Substitutions in an antibody Fv directed at a Solimonas DUF4224 protein

The target was a DUF4224 domain-containing protein from Solimonas.

Target sequence: MFLTDEEIESLTRKKQHAAQARALDAIGLKYAMRGDGSLVVLHSAVEALLNPDTKRKPKPAIPEPNWDAIR

Starting Fv, numbered sequentially along each chain: VH: QVQLQESGPGLVKPSETLSVTCTVSGGSVISLNYEWGWIRQPPGKGLEWIGSILGGELTDYNPSLKSRVTISVDTSKNQFSLKLSSVTAADTAVYYCARHPLVWYGGGADDDHDYEEHWGQGTLVTVSS VL: DIQMTQSPSTLSASVGDSVTITCRASQSISSNLAWYQQKPGKAPKLLIYKASNLQSGVPSRFSGSGSGTEFTLTISSLQPDDFATYYCQQEHKKPYTFGQGTKLEIK

Predicted starting complex, target first:
Amino acid sequence: MFLTDEEIESLTRKKQHAAQARALDAIGLKYAMRGDGSLVVLHSAVEALLNPDTKRKPKPAIPEPNWDAIR
Amino acid sequence: QVQLQESGPGLVKPSETLSVTCTVSGGSVISLNYEWGWIRQPPGKGLEWIGSILGGELTDYNPSLKSRVTISVDTSKNQFSLKLSSVTAADTAVYYCARHPLVWYGGGADDDHDYEEHWGQGTLVTVSS
Amino acid sequence: DIQMTQSPSTLSASVGDSVTITCRASQSISSNLAWYQQKPGKAPKLLIYKASNLQSGVPSRFSGSGSGTEFTLTISSLQPDDFATYYCQQEHKKPYTFGQGTKLEIK
């Protein structure tokens, strides 16, 4: 169901949680933040992004995460 | 409105496995908007975070308990459970279950969920011969 | 593990007083601190999250402040309902550790 920490690092090419979140936001992938700042990404979200019939959607106007809360 | 209720054995013998179940009503235990956690409190003492589960699959445990603890979900009963093996008198405590909100970002996320933390009433488990 | 140290352990006060409870972390936790109130036989109740944000339904006489390693909970104009035990909890790094508690007693 969920990507591993290693898969998230591979996908984003980033080690720090804040950098990973910015990378996911830039490519339009949905993610959550756990209390310690680690990320949660669904395999289904990655699969939907890779659908050959899907064009990139315009980025919605949503608030940024509180980067100070995760350092 | 969500409600959480613990049920447990009351008394467990040393070296055996302690098992406590949290029954969730008014929401789904596999909802990805929440982490489902266990916290304990020895009588007259402070609080200790035990661990959590997300989506019935992703677990985190307190390292001090990691070798002895398992948290799991029964989707058919809408319950999540704590098992703690090899108990001693030090494991005597009130055991609480709780629901903690998880915020989603990106990908056109629809952030339409309850941001409030909810706790059960707690259940005392005593470890004694 | 991040150790959380509360002071004082016990605090005596009268209705109408203002009191301050302090919580110190063994390392920086940014603003990732929660305050809980607990009455005997009841589960803890969340008062403050992220150091200074008041939980819905909590009276405005409760306030929190601080960042890094030092945090305070202030209760102004104490009411009879406020006599309880208070805990801080860091939510920065697992395991999410609690302070040892502060018992607020009626004088």

All structures and binding outcomes described here were predicted by computation, and none was measured.

1. Heavy G55K and light I29M together weakened the modelled interaction relative to the starting design, the first incumbent. Heavy G55, in CDR-H2, had lain at the margin of target M1 and F2, while light I29, in CDR-L1, had made no consistent contact. The mutant could not be placed on the target with confidence, so its contacts offered no explanation. Neither substitution was kept.

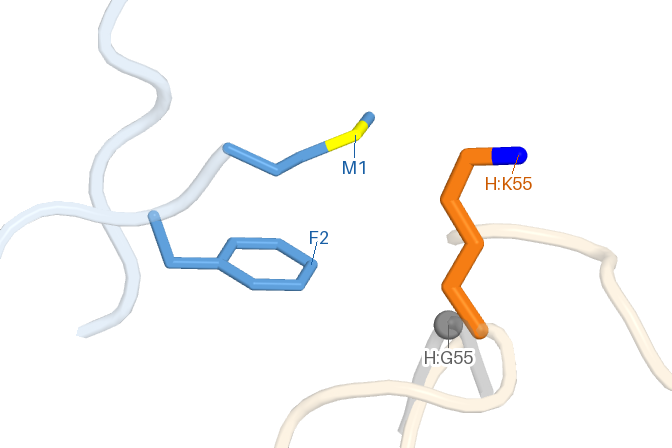
Heavy G55K near target M1 and F2, with the old side chain in gray, the new one in orange and target residues in blue. Dashes in these pictures mark polar contacts in a single prediction; the text counts only contacts that most of the models share.

2. The light K94L mutant was predicted to bind more tightly than the incumbent. The CDR-L3 lysine had held its positive charge close to target R34, whereas the leucine rested against target G35. Relief of that repulsion, together with a small nonpolar contact, probably accounted for the gain. This mutant became the incumbent.

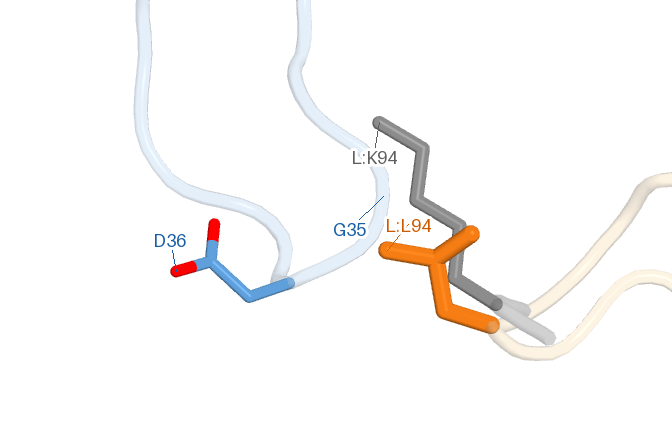
Light K94L beside target G35 and D36, with the old binder superimposed on the new pose.

3. With heavy G106S and light L94V, the modelled interaction grew stronger. Heavy G106, in CDR-H3, had grazed target D25, L29, K30 and Y31, and the serine remained only marginally in touch with D25 and K30. In a shifted pose, light V94 kept the packing on target G35 and added a backbone-to-backbone hydrogen bond to it. The shorter side chain may have let the main chains approach, although the two substitutions were not tested separately. Both were carried forward.

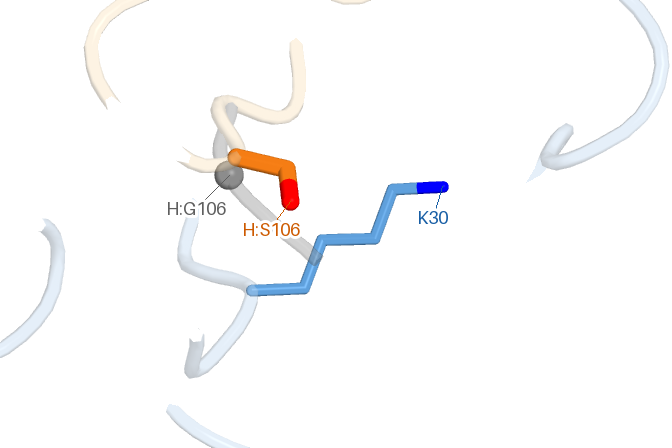
Heavy G106S and target K30, with the old binder overlaid on the new pose.

4. Heavy Y105R and G108R, both in CDR-H3, gave a mutant predicted to bind far more weakly. Heavy R105 preserved the tyrosine's backbone hydrogen bond and packing with target Y31 but no longer reached M33. Heavy R108 only brushed target D25, to which the glycine backbone had been hydrogen bonded. The pose moved, and light Y96 gained a hydrogen bond to the backbone of target G35. Bulky cations may have been ill suited to a loop lying near target K30, and the incumbent stood.

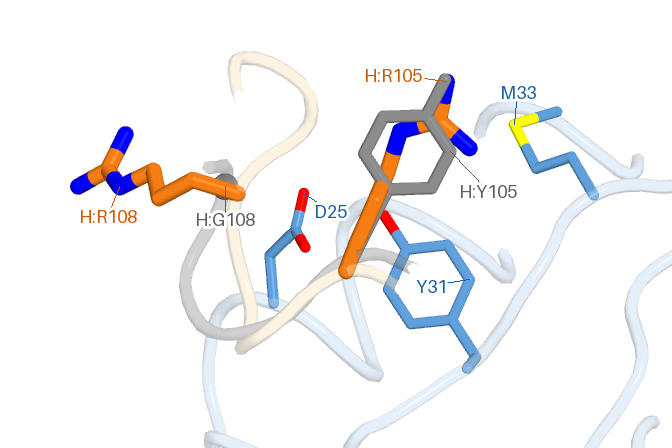
Heavy Y105R and G108R with target D25, Y31 and M33.

5. Heavy L32Y with heavy D111S left the modelled interaction essentially unchanged. In CDR-H1, the tyrosine covered target M1, F2 and L42, as the leucine had. In CDR-H3, the serine gave up the aspartate's faint contacts with target N66, W67, A69 and I70. The pose shifted and heavy L54 came to rest on target F2. The hydrophobic patch seemed to accommodate an aromatic ring without rewarding it, and the pair was not adopted.

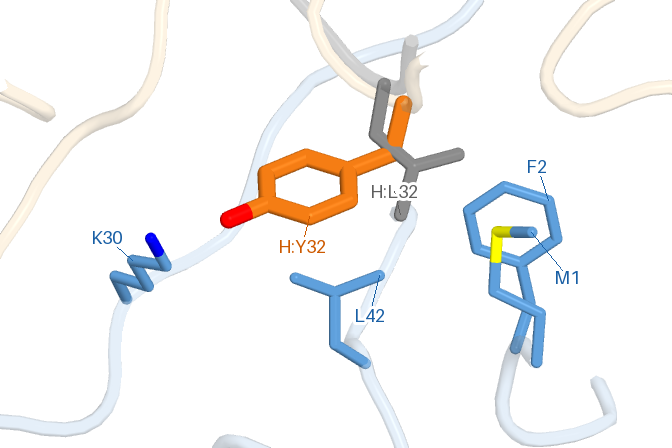
Heavy L32Y among target M1, F2, K30 and L42, with the old binder superimposed on the new pose.

6. Tighter binding was predicted for the mutant carrying heavy G108P and light E91Q. The proline lost the glycine's backbone hydrogen bond to target D25 and only skimmed R56. Light position 91, in CDR-L3, had no persistent target contact before or after. The pose shifted, and light H92 formed a hydrogen bond to the backbone of target D68. Proline may have stiffened CDR-H3, or the loss of a charge may have helped indirectly, but the local contacts did not explain the gain. Both substitutions entered the incumbent.

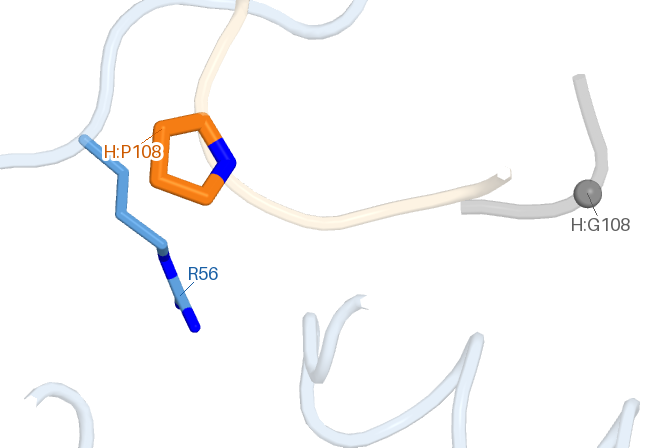
Heavy G108P and target R56, with the old binder overlaid on the new pose.

7. The modelled interaction became much weaker with heavy L58P and light S28A. Heavy L58, in CDR-H2, had packed against target F2 and V40, and the proline made no lasting contact. Light A28 lost the serine's slight contact with target D68. As the pose moved, heavy L54 reached target F2, but heavy E57 left it and heavy Y105 left target E64 and P65. Removal of the leucine's hydrophobic packing, perhaps with distortion of the loop, was the likelier cause. The mutant was discarded.

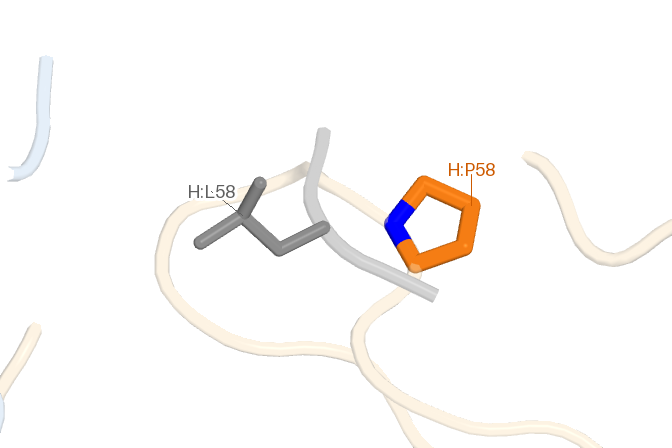
Heavy L58P, with the old binder laid over the new pose and no target residue near enough to draw.

8. A mutant combining heavy L58Y and V103T was predicted to bind more weakly. Heavy Y58 retained the packing on target F2 and V40, extended it to R34 and hydrogen bonded to the backbone of L3. Heavy position 103, in CDR-H3, stayed peripheral. Elsewhere, heavy Y105 parted from target E64, and light H92 from target D68. The larger ring may have fitted its own site at the expense of the wider interface. The incumbent was retained.

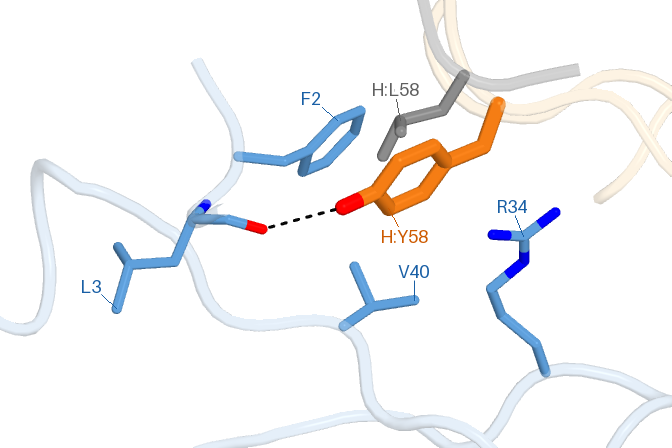
Heavy L58Y with target F2, L3, R34 and V40.

9. Heavy L32I and G55M also weakened the modelled interaction. Heavy I32 kept the leucine's contact with target L42 but not with F2, while heavy M55 packed on target M1 and F2, which the glycine had scarcely reached. Heavy L54 gained target F2 and heavy Y105 gained M33, but light H92 lost its hydrogen bond to target D68. Since both mutants that replaced heavy G55 fared worse, the loop may have needed glycine's flexibility or small size, though neither isolated that substitution. The pair was set aside.

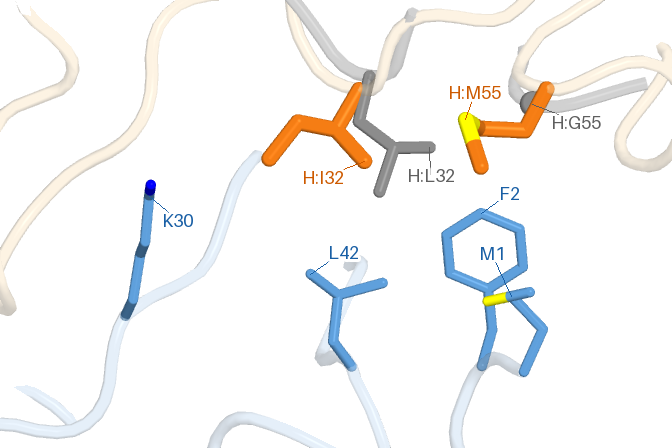
Heavy L32I and G55M with target M1, F2, K30 and L42.

10. Heavy V103E made no appreciable difference to predicted binding. The valine had lightly touched target Y31 and A32, and the glutamate did the same while also grazing M33. Such a peripheral position could apparently accept a charge. Light H92 lost its hydrogen bond and packing with target D68, which suggested that these contributed little. The incumbent remained in place.

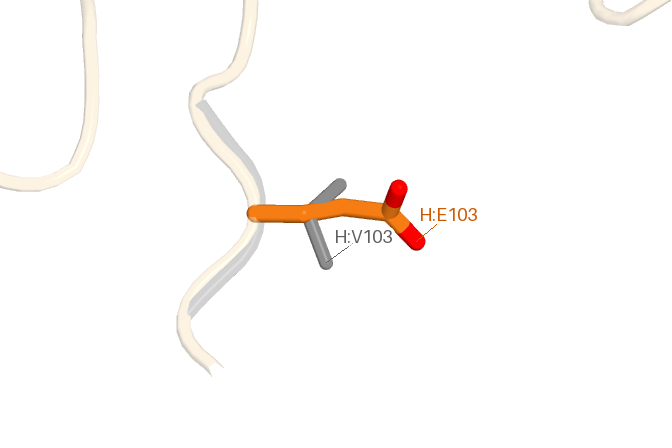
Heavy V103E, with no target residue close enough to be shown.

11. Pairing heavy L32I with heavy N33Y strengthened the modelled interaction. This time the isoleucine held both target F2 and L42, as the leucine had. Heavy N33 had made no regular contact, but the longer tyrosine hydrogen bonded to target K30, and in the shifted pose heavy D110 formed a salt bridge with the same lysine. Heavy Y105 lost target E64 and P65, and light H92 lost its bond to target D68. Engagement of K30 was the most plausible source of the gain, although N33Y was not tested alone. Both substitutions were carried forward.

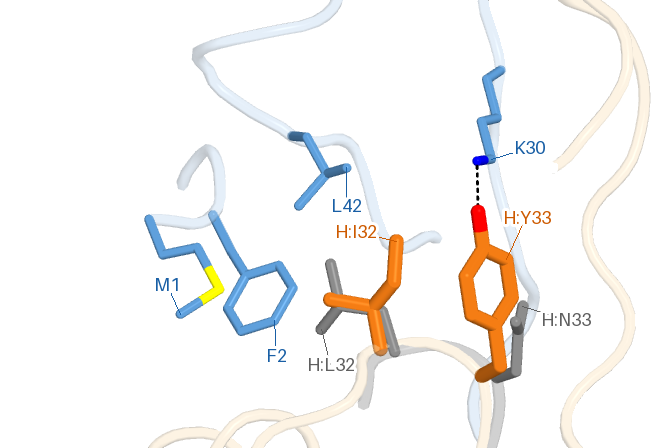
Heavy L32I and N33Y with target M1, F2, K30 and L42, the old binder superimposed on the new pose.

12. The heavy V103T mutant was predicted to bind about as tightly as the new incumbent. Threonine kept the valine's glancing contacts with target Y31, A32 and M33, but not W67. The pose shifted, and target R71 lost its salt bridge with heavy E35 and its packing with heavy H100 and light Q91, at no evident cost. The substitution was not kept, and its neutrality here pointed to heavy L58Y as the likelier liability in mutant 8.

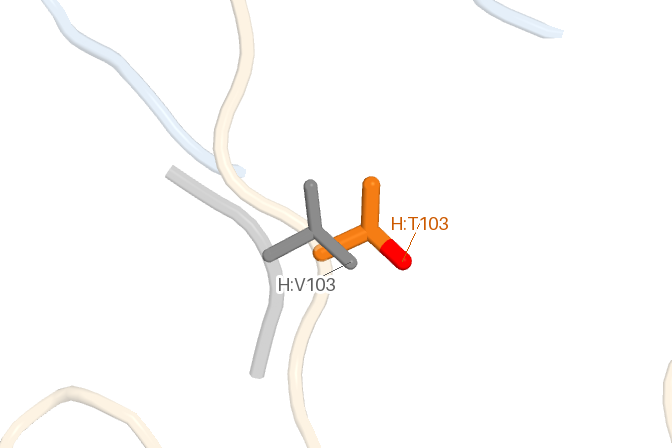
Heavy V103T, with the old binder overlaid on the new pose and no target residue within drawing range.

13. With heavy V103E and E116K, the modelled interaction again held level. Heavy E103 skirted target Y31, A32 and M33 without the valine's faint contact with W67. Heavy position 116, in CDR-H3, made no sustained target contact with either charge. The same contacts with target R71 disappeared, reinforcing the inference that they were dispensable. The incumbent was unchanged.

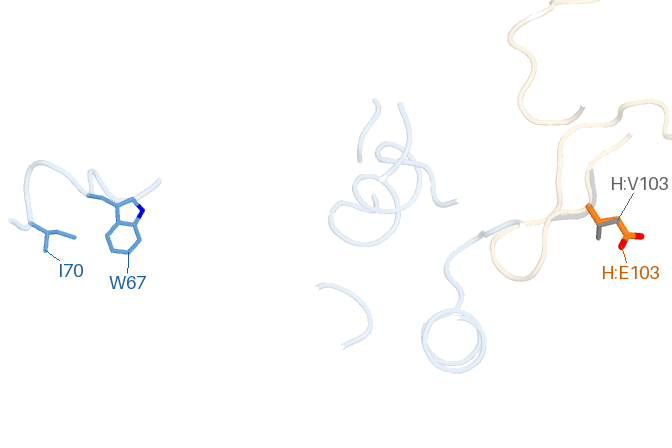
Heavy V103E with target W67 and I70.

14. Much weaker binding was predicted for heavy I32L with heavy E57R. The restored leucine kept target F2 and L42 and added M1, but the arginine in CDR-H2 hardly met target M1 and F2, against which the glutamate had packed. The pose moved, heavy Y33 lost its hydrogen bond to target K30, and heavy E35 and H100 released R71. Because leucine had served at heavy position 32 in earlier incumbents, the charge reversal was the more probable cause. Neither substitution was retained.

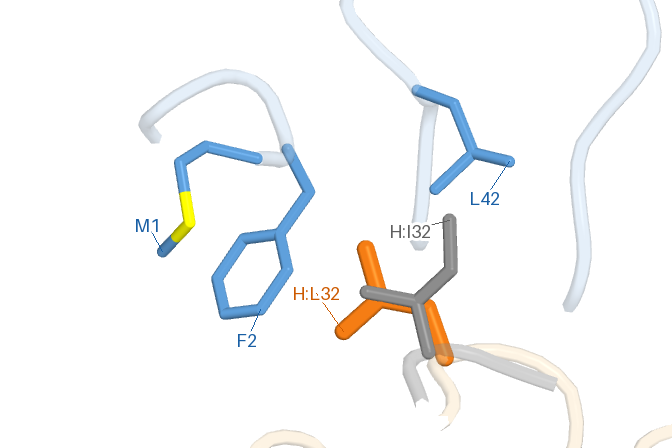
Heavy I32L with target M1, F2 and L42, the old binder laid over the new pose.

15. Heavy D60Y and A109D made the modelled interaction weaker. Heavy D60, in CDR-H2, had formed a salt bridge with target R34, albeit close to the like charge of D36. The tyrosine packed on both and hydrogen bonded to target D36 and S38. Heavy D109 lost the alanine's packing on target K59 and only grazed K30. In the altered pose, heavy S106 met target G28 and light Y96 bonded to G35, but heavy T59 lost its backbone hydrogen bond to target R34, and heavy E35 and H100 left R71. The new contacts apparently could not replace those lost at R34 and K59, and the incumbent stood.

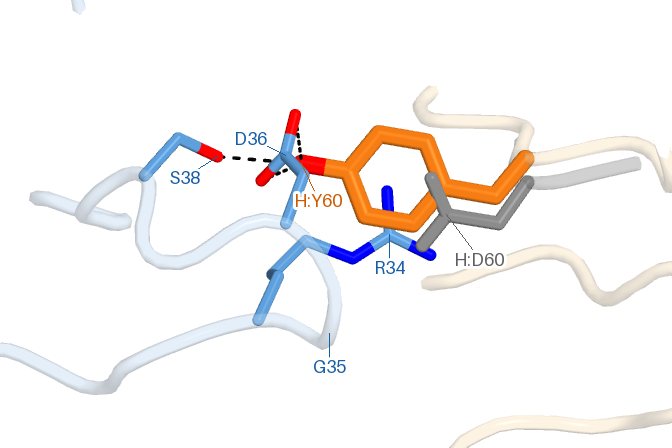
Heavy D60Y with target R34, G35, D36 and S38.

16. The mutant bearing heavy D60Y and Y115W was predicted to bind far more weakly. Heavy Y60 again traded the salt bridge for packing on target R34 and D36, with a hydrogen bond to S38. In CDR-H3, the tryptophan lay against target W67 and I70, whereas the tyrosine had lain on P65. A backbone hydrogen bond to target R34 passed from heavy T59 to heavy L58, and heavy E35 lost target R71. Loss of the R34 salt bridge was common to both D60Y mutants and probably contributed, while the bulkier tryptophan may have added to the penalty. The pair was not adopted.

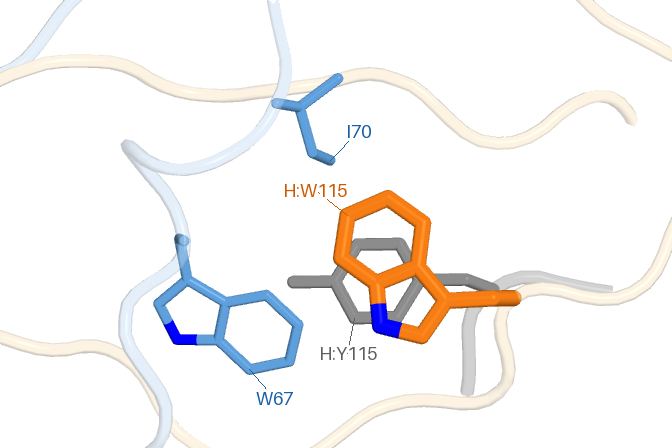
Heavy Y115W with target W67 and I70, the old binder superimposed on the new pose.

The best design overall was mutant 11, which carried heavy L32I, N33Y, G106S and G108P and light E91Q and K94V. Its interface was modelled with confidence, and it was predicted to bind far more tightly than the starting Fv.

Final sequence: VH: QVQLQESGPGLVKPSETLSVTCTVSGGSVISIYYEWGWIRQPPGKGLEWIGSILGGELTDYNPSLKSRVTISVDTSKNQFSLKLSSVTAADTAVYYCARHPLVWYSGPADDDHDYEEHWGQGTLVTVSS VL: DIQMTQSPSTLSASVGDSVTITCRASQSISSNLAWYQQKPGKAPKLLIYKASNLQSGVPSRFSGSGSGTEFTLTISSLQPDDFATYYCQQQHKVPYTFGQGTKLEIK

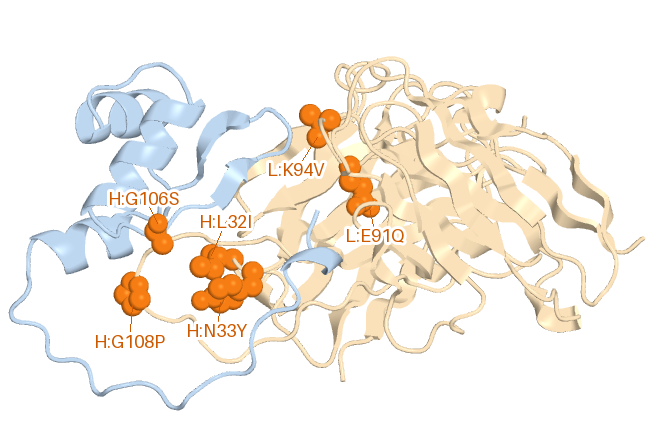
The final complex, with the target in pale blue, the binder in pale orange and side chains that differ from the start as orange spheres.

The predictions favored a binder that covered the target's hydrophobic F2, V40 and L42 with moderately sized aliphatic side chains, namely isoleucine or leucine at heavy 32 and leucine at heavy 58. Heavy W104 lay across target K30 to A32, V40 and L42, and heavy Y105 paired with the backbone of target Y31, although the tryptophan's importance was never tested. Around this core, the favored designs met the target's basic residues with acidic or hydrogen-bonding groups: heavy D60 at R34, heavy Y33 and D110 at K30, and heavy D111 at K59. A small, uncharged residue at light 94 suited target G35.

The predictions disfavored lysine at light 94, beside target R34. With the reservation that these were tested only in pairs, they also disfavored arginine at heavy 57, 105 and 108, proline or tyrosine at heavy 58, tryptophan at heavy 115, and replacement of heavy G55 or D60. Heavy 103 tolerated polar and acidic side chains, and contacts with target D68 and R71 could be lost with little predicted effect. Added contacts did not reliably help, and charge complementarity around a well-fitted hydrophobic core appeared to matter more.